User: The target is the PH domain of mouse RalGPS2: AVTIQGVLRRKTLLKEGKKPTVASWTKYWAALCGTQLFYYAAKSLKATERKHFKSTSNKNVSVVGWMVMMADDPEHPDLFLLTDSEKGNSYKFQAGSRMNAMLWFKHLSAACQ

The starting binder is this nanobody: EVQLVESGGGLVQPGGSLTLSCAASGFTFSTLVDAWYRQAPGKKRELVAGIASNGVARYDDSVKGRFTISRDNAKNSVYLQMNSLRAEDTAVYYCARWIINRGDYAAIVWGQGTLVTVSS

Where do they meet?

Model: The nanobody sits mainly on the target's strands. CDR1 and CDR2 cover target Met67 and Met69, CDR3 reaches target Leu13, Leu14 and nearby lysines, and the framework meets target Ser85. All structures and outcomes here are computed, and none has been checked by experiment. Numbering runs sequentially along each chain, without an antibody scheme.

User: What does isoleucine 108 to leucine do?

Model: Binder Ile108, in CDR3, rests against target Leu14 and Gly17. The mutant scores far below the starting design and has no reliable placement. The two side chains are the same size, so branching probably matters.

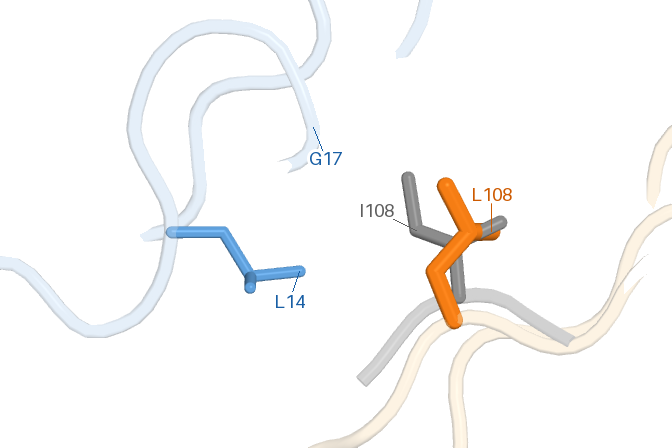
Isoleucine 108 to leucine, overlaid on the earlier pose, with the old side chain gray, the new one orange and target Leu14 and Gly17 blue. Dashes in these pictures mark polar contacts in a single prediction; the text follows the consensus of the predictions, so the two can differ.

User: And glycine 103 to asparagine?

Model: This CDR3 glycine makes no lasting target contact. The mutant scores above the starting design and becomes the current lead. The asparagine makes none either, and binder Arg58 leaves target Gln113, so contacts don't explain the gain.

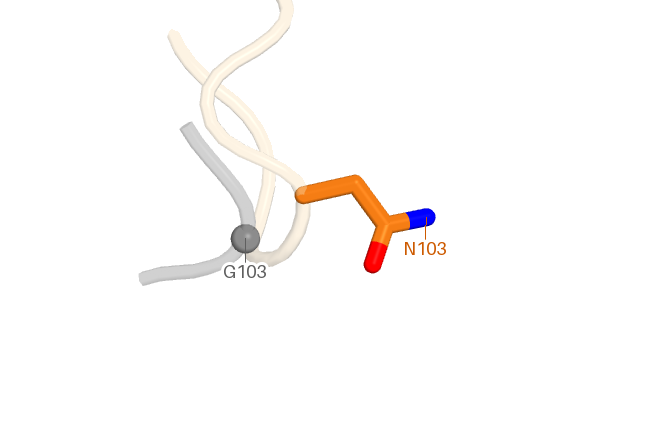
Glycine 103 to asparagine in the binder.

User: What about isoleucine 100 to valine?

Model: Binder Ile100, in CDR3, leans on target Leu13. Valine scores below the current lead. It only grazes that leucine, and the shorter reach seems to outweigh contacts gained elsewhere with target Met67, Met69 and Gln113.

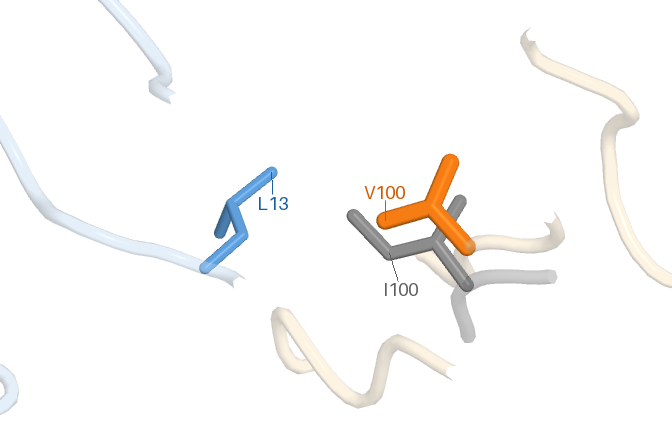
Isoleucine 100 to valine beside target Leu13.

User: How does valine 33 to aspartate fare?

Model: This CDR1 valine sits against target Met67 and Thr83. The replacement scores far below the current lead. No dependable pose emerges, plausibly because burying a charge against methionine is costly.

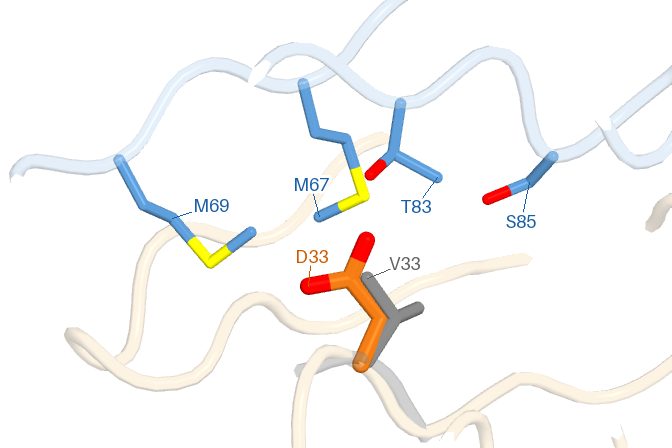
Valine 33 to aspartate, overlaid on the earlier pose, with target Met67, Met69, Thr83 and Ser85.

User: And alanine 52 to tyrosine?

Model: Binder Ala52, in CDR2, touches target Met69. With tyrosine, the design scores far below the current lead and cannot be placed with confidence. The ring is probably too large for a space that suits a methyl group.

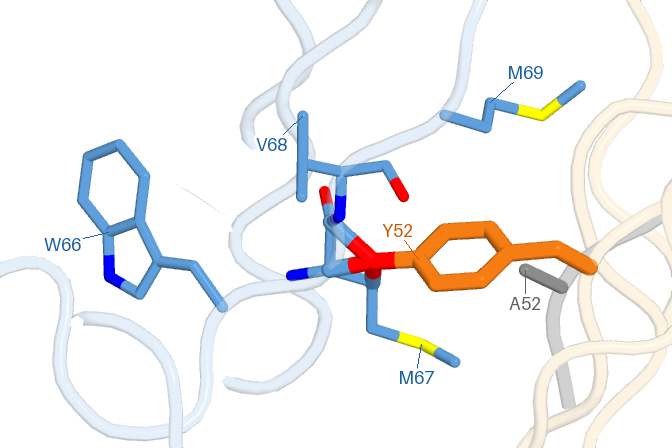
Alanine 52 to tyrosine near target Trp66, Met67, Val68 and Met69.

User: What happens with tryptophan 98 to lysine?

Model: This CDR3 tryptophan spans target Leu14, Thr83, Ser85, Gly88 and Ser90. The mutant scores far below the current lead, and its position on the target is uncertain. A thin, charged chain presumably cannot stand in for the broad ring.

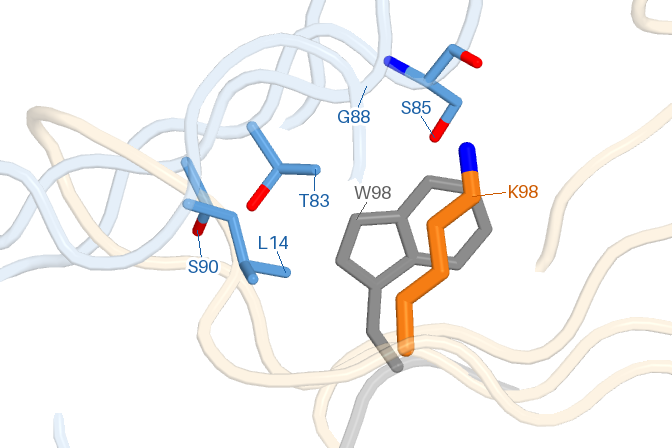
Tryptophan 98 to lysine, overlaid on the earlier pose, with target Leu14, Thr83, Ser85, Gly88 and Ser90.

User: What about alanine 57 to isoleucine?

Model: Binder Ala57, in CDR2, has no consistent contact with the target. Isoleucine scores above the current lead and is carried forward. It has no steady partner either, but binder Asn54 now hydrogen bonds to the backbone of target Val68 and meets target Met69. Binder Ala52 gains target Met67, while binder Val33 loses target Thr83. The benefit may come indirectly, from how CDR2 settles.

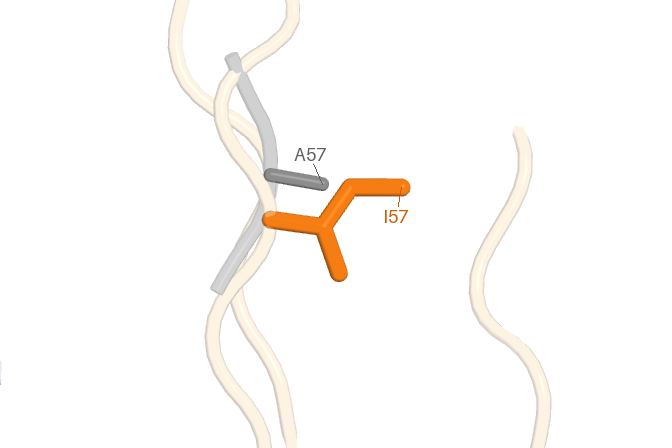
Alanine 57 to isoleucine in the binder.

User: And glycine 50 to isoleucine?

Model: This CDR2 glycine just brushes target Met67. The mutant scores far below the current lead. That is despite the isoleucine contacting target Met67 and Ser85, and binder Val56 also reaching the methionine. Added bulk may strain a close fit.

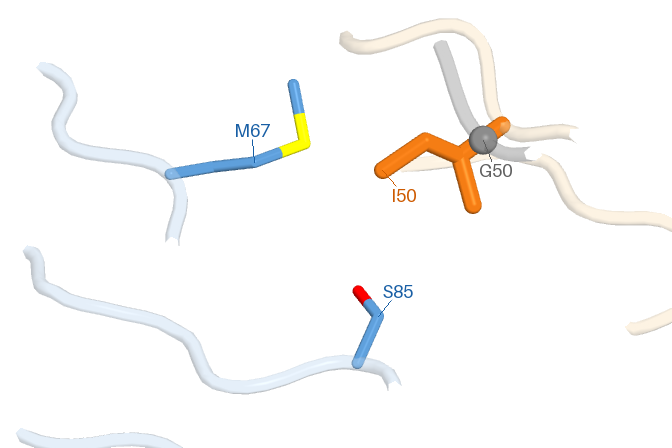
Glycine 50 to isoleucine with target Met67 and Ser85.

User: How does leucine 32 to valine do?

Model: Binder Leu32, in CDR1, lightly touches target Met69, Leu81, Thr83 and Ser90. Valine scores far below the current lead. It keeps only a faint touch on the methionine, while binder Ala52 loses its packing against target Met67, as does binder Asp104 against target Lys11 and Lys92. Leucine's length may help seat the neighboring loops.

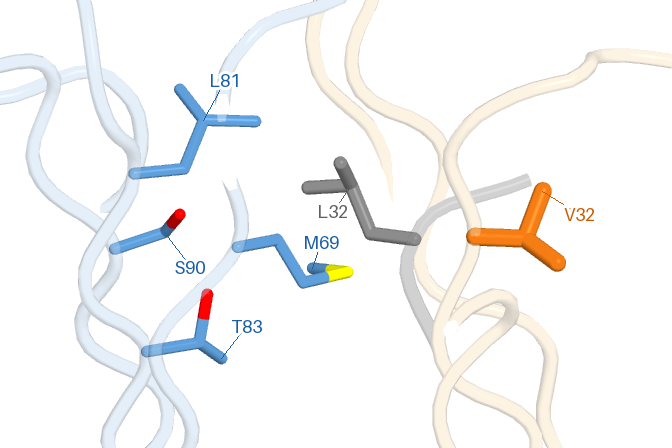
Leucine 32 to valine with target Met69, Leu81, Thr83 and Ser90.

User: What if one mutant combines asparagine 54 to isoleucine, arginine 102 to methionine, aspartate 104 to glutamine and alanine 106 to phenylalanine?

Model: Binder Asn54 bonds to the backbone of target Val68 and touches target Met69. In CDR3, Arg102 has no steady partner, Asp104 forms salt bridges with target Lys11 and Lys92 and touches target Leu13, and Ala106 lies against target Leu13 and Leu14. The combination scores far below the current lead, with no trustworthy pose. Lost polar pairings or crowding could be responsible, but no single replacement can be blamed.

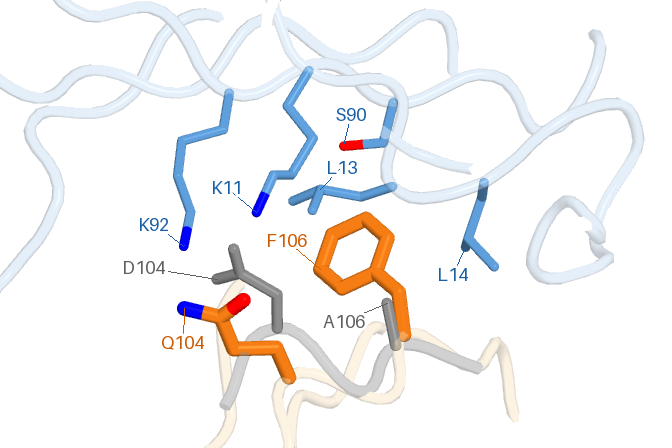
Alanine 106 to phenylalanine and aspartate 104 to glutamine with target Lys11, Leu13, Leu14, Ser90 and Lys92.

User: And leucine 32 to tryptophan, alanine 52 to phenylalanine, valine 56 to isoleucine and aspartate 104 to phenylalanine together?

Model: Binder Leu32 has its light contacts around target Met69, binder Ala52 meets both target methionines, and Val56 in CDR2 skims target Met67. Binder Asp104 pairs with the target lysines. This mutant scores far below the current lead and finds no convincing placement. The rings may overfill the interface, and the acid is gone, though these effects cannot be separated.

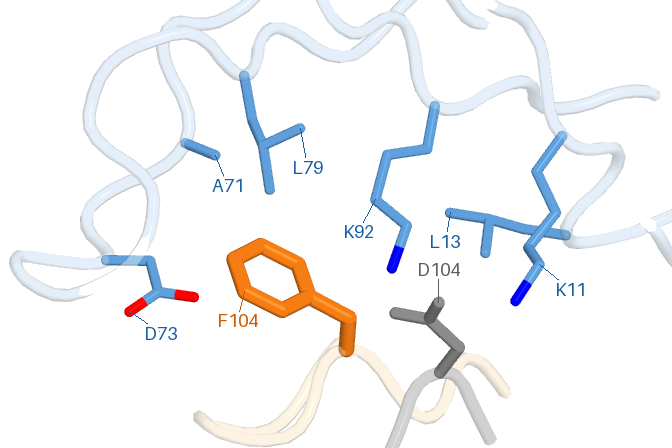
Aspartate 104 to phenylalanine with target Lys11, Leu13, Ala71, Asp73, Leu79 and Lys92.

User: What does asparagine 54 to valine do?

Model: The binder's asparagine hydrogen bonds to target Val68 and rests on target Met69. The replacement scores far below the current lead. Valine only grazes the methionine, and its side chain cannot hydrogen bond, which is the likely cost. Binder Tyr105 gains target Lys19, but packing loosens at target Met67 and Lys92.

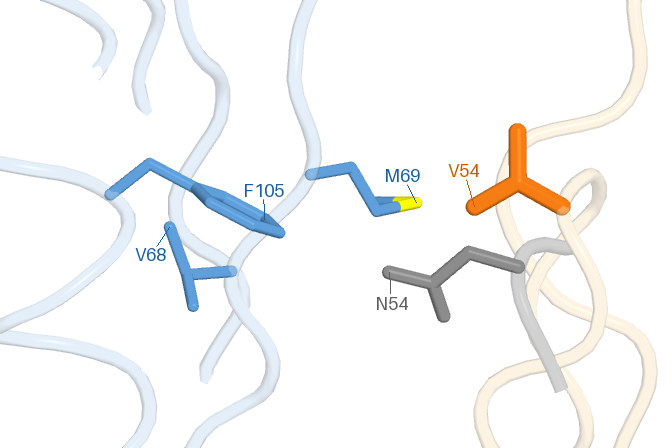
Asparagine 54 to valine with target Val68, Met69 and Phe105.

User: And arginine 58 to alanine?

Model: This CDR2 arginine lies against target Gly65, hydrogen bonds to its backbone and forms a salt bridge with target Glu86. Alanine scores below the current lead. The binder takes a different pose, with the alanine on target Met67 and Met69, suggesting that arginine's polar contacts help set the orientation.

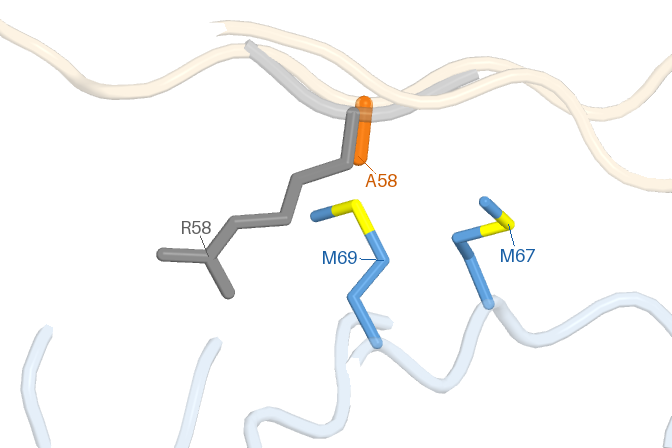
Arginine 58 to alanine, with the old binder overlaid on the new pose, beside target Met67 and Met69.

User: How about isoleucine 99 to valine?

Model: Binder Ile99, in CDR3, makes no regular target contact. The mutant scores about level with the current lead and is not kept. Valine also lacks a partner, which may explain the indifference.

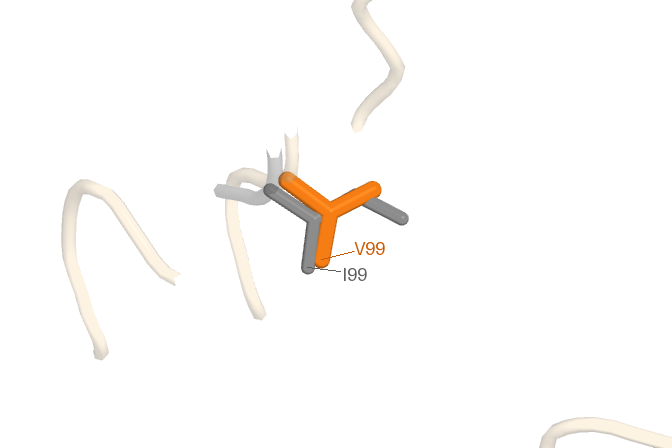
Isoleucine 99 to valine in the binder.

User: What about glycine 50 to tryptophan?

Model: Binder Gly50 has only its slight contact with target Met67. Tryptophan scores far below the current lead. The ring reaches target Trp66, Met67 and Ser85, but binder Ala52 loses target Met69 and binder Trp98 loses target Ser90. As with isoleucine, bulk here seems to disturb the fit.

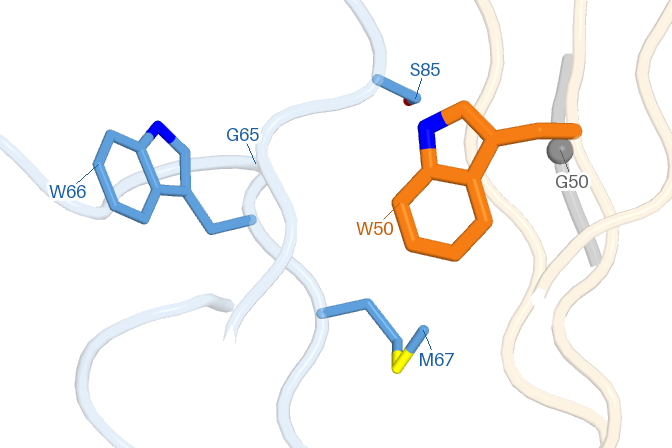
Glycine 50 to tryptophan with target Gly65, Trp66, Met67 and Ser85.

User: And threonine 31 to isoleucine, valine 56 to threonine, isoleucine 99 to valine and alanine 107 to arginine together?

Model: Binder Thr31, in CDR1, and Ile99 lack steady contacts. Binder Val56 skims target Met67, and Ala107 in CDR3 skims target Leu14. This mutant scores above the current lead, so all four replacements are kept. The contacts are essentially unchanged and leave the gain unexplained. Val99 alone makes no clear difference, and the others are not isolated.

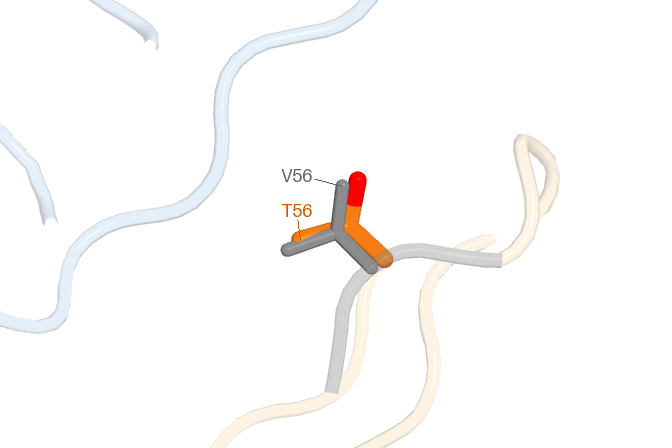
Valine 56 to threonine in the binder.

User: How does asparagine 54 to aspartate fare?

Model: Binder Asn54 still bonds to the backbone of target Val68 and contacts target Met69. Aspartate scores far below the current lead. It merely brushes target Val68, Met69 and Phe105. Like valine, it lacks asparagine's side-chain hydrogen bond donor, which may explain both results.

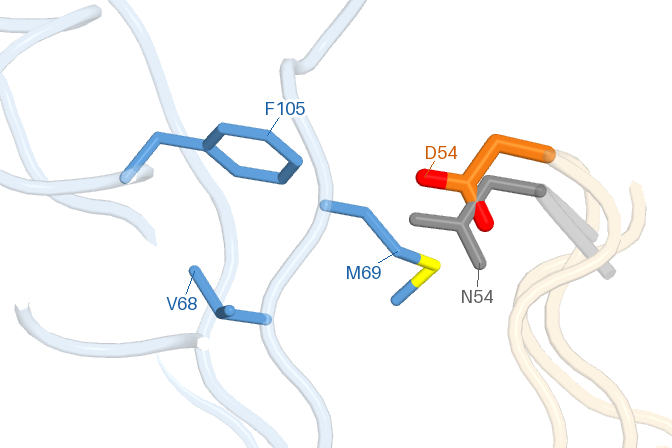
Asparagine 54 to aspartate with target Val68, Met69 and Phe105.

User: And tryptophan 98 to histidine?

Model: Binder Trp98 still covers target Leu14, Thr83, Ser85, Gly88 and Ser90. With histidine, the design scores far below the current lead. The smaller ring keeps only target Ser85. Binder Val33 regains target Thr83, while binder Arg58 loses a hydrogen bond to the backbone of target Trp66. Together with lysine, this suggests the site needs tryptophan's breadth.

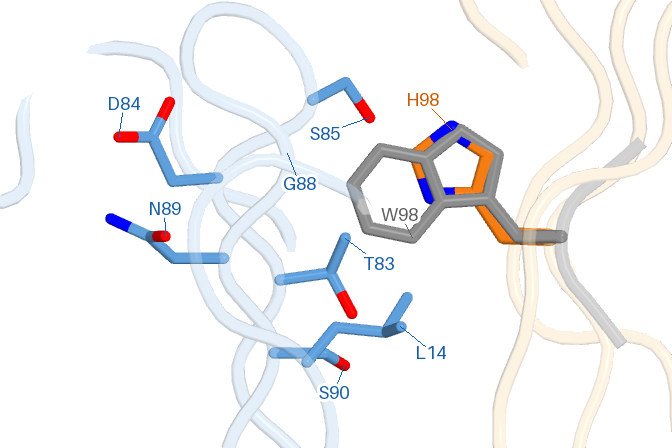
Tryptophan 98 to histidine with target Leu14, Thr83, Asp84, Ser85, Gly88, Asn89 and Ser90.

User: Which design is best overall?

Model: The one carrying Ile31, Thr56, Ile57, Val99, Asn103 and Arg107. It scores far above the start, and its interface is predicted with confidence.

Its sequence is: EVQLVESGGGLVQPGGSLTLSCAASGFTFSILVDAWYRQAPGKKRELVAGIASNGTIRYDDSVKGRFTISRDNAKNSVYLQMNSLRAEDTAVYYCARWVINRNDYARIVWGQGTLVTVSS

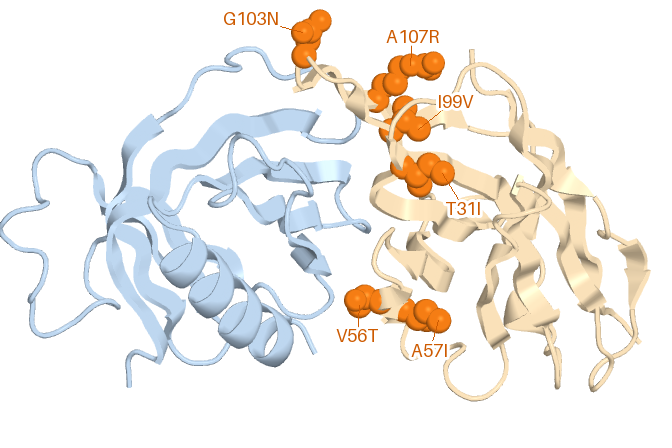
The final complex, with the target pale blue, the binder pale orange and side chains that differ from the start as orange spheres.

User: What does this target want from a binder?

Model: The predictions favor a broad tryptophan at binder position 98 and closely fitted nonpolar side chains: binder Val33 and Ala52 at the target methionines, with binder Leu32 alongside, and binder Ile100, Ala106 and Ile108 across target Leu13 and Leu14.

They also favor binder Asn54 and Arg58 as hydrogen bond partners for the target backbone. Binder Asp104 pairs with target Lys11 and Lys92, though it is never replaced alone, and framework Tyr37 and Leu47 meet target Ser85 but go untested.

They disfavor bulk at binder positions 50 and 52, negative charge at 33 and 54, smaller side chains at 32, 58, 98 and 100, and leucine at 108. The predicted gains all come from positions with little or no direct contact, which favors keeping the contacting residues and varying their neighbors.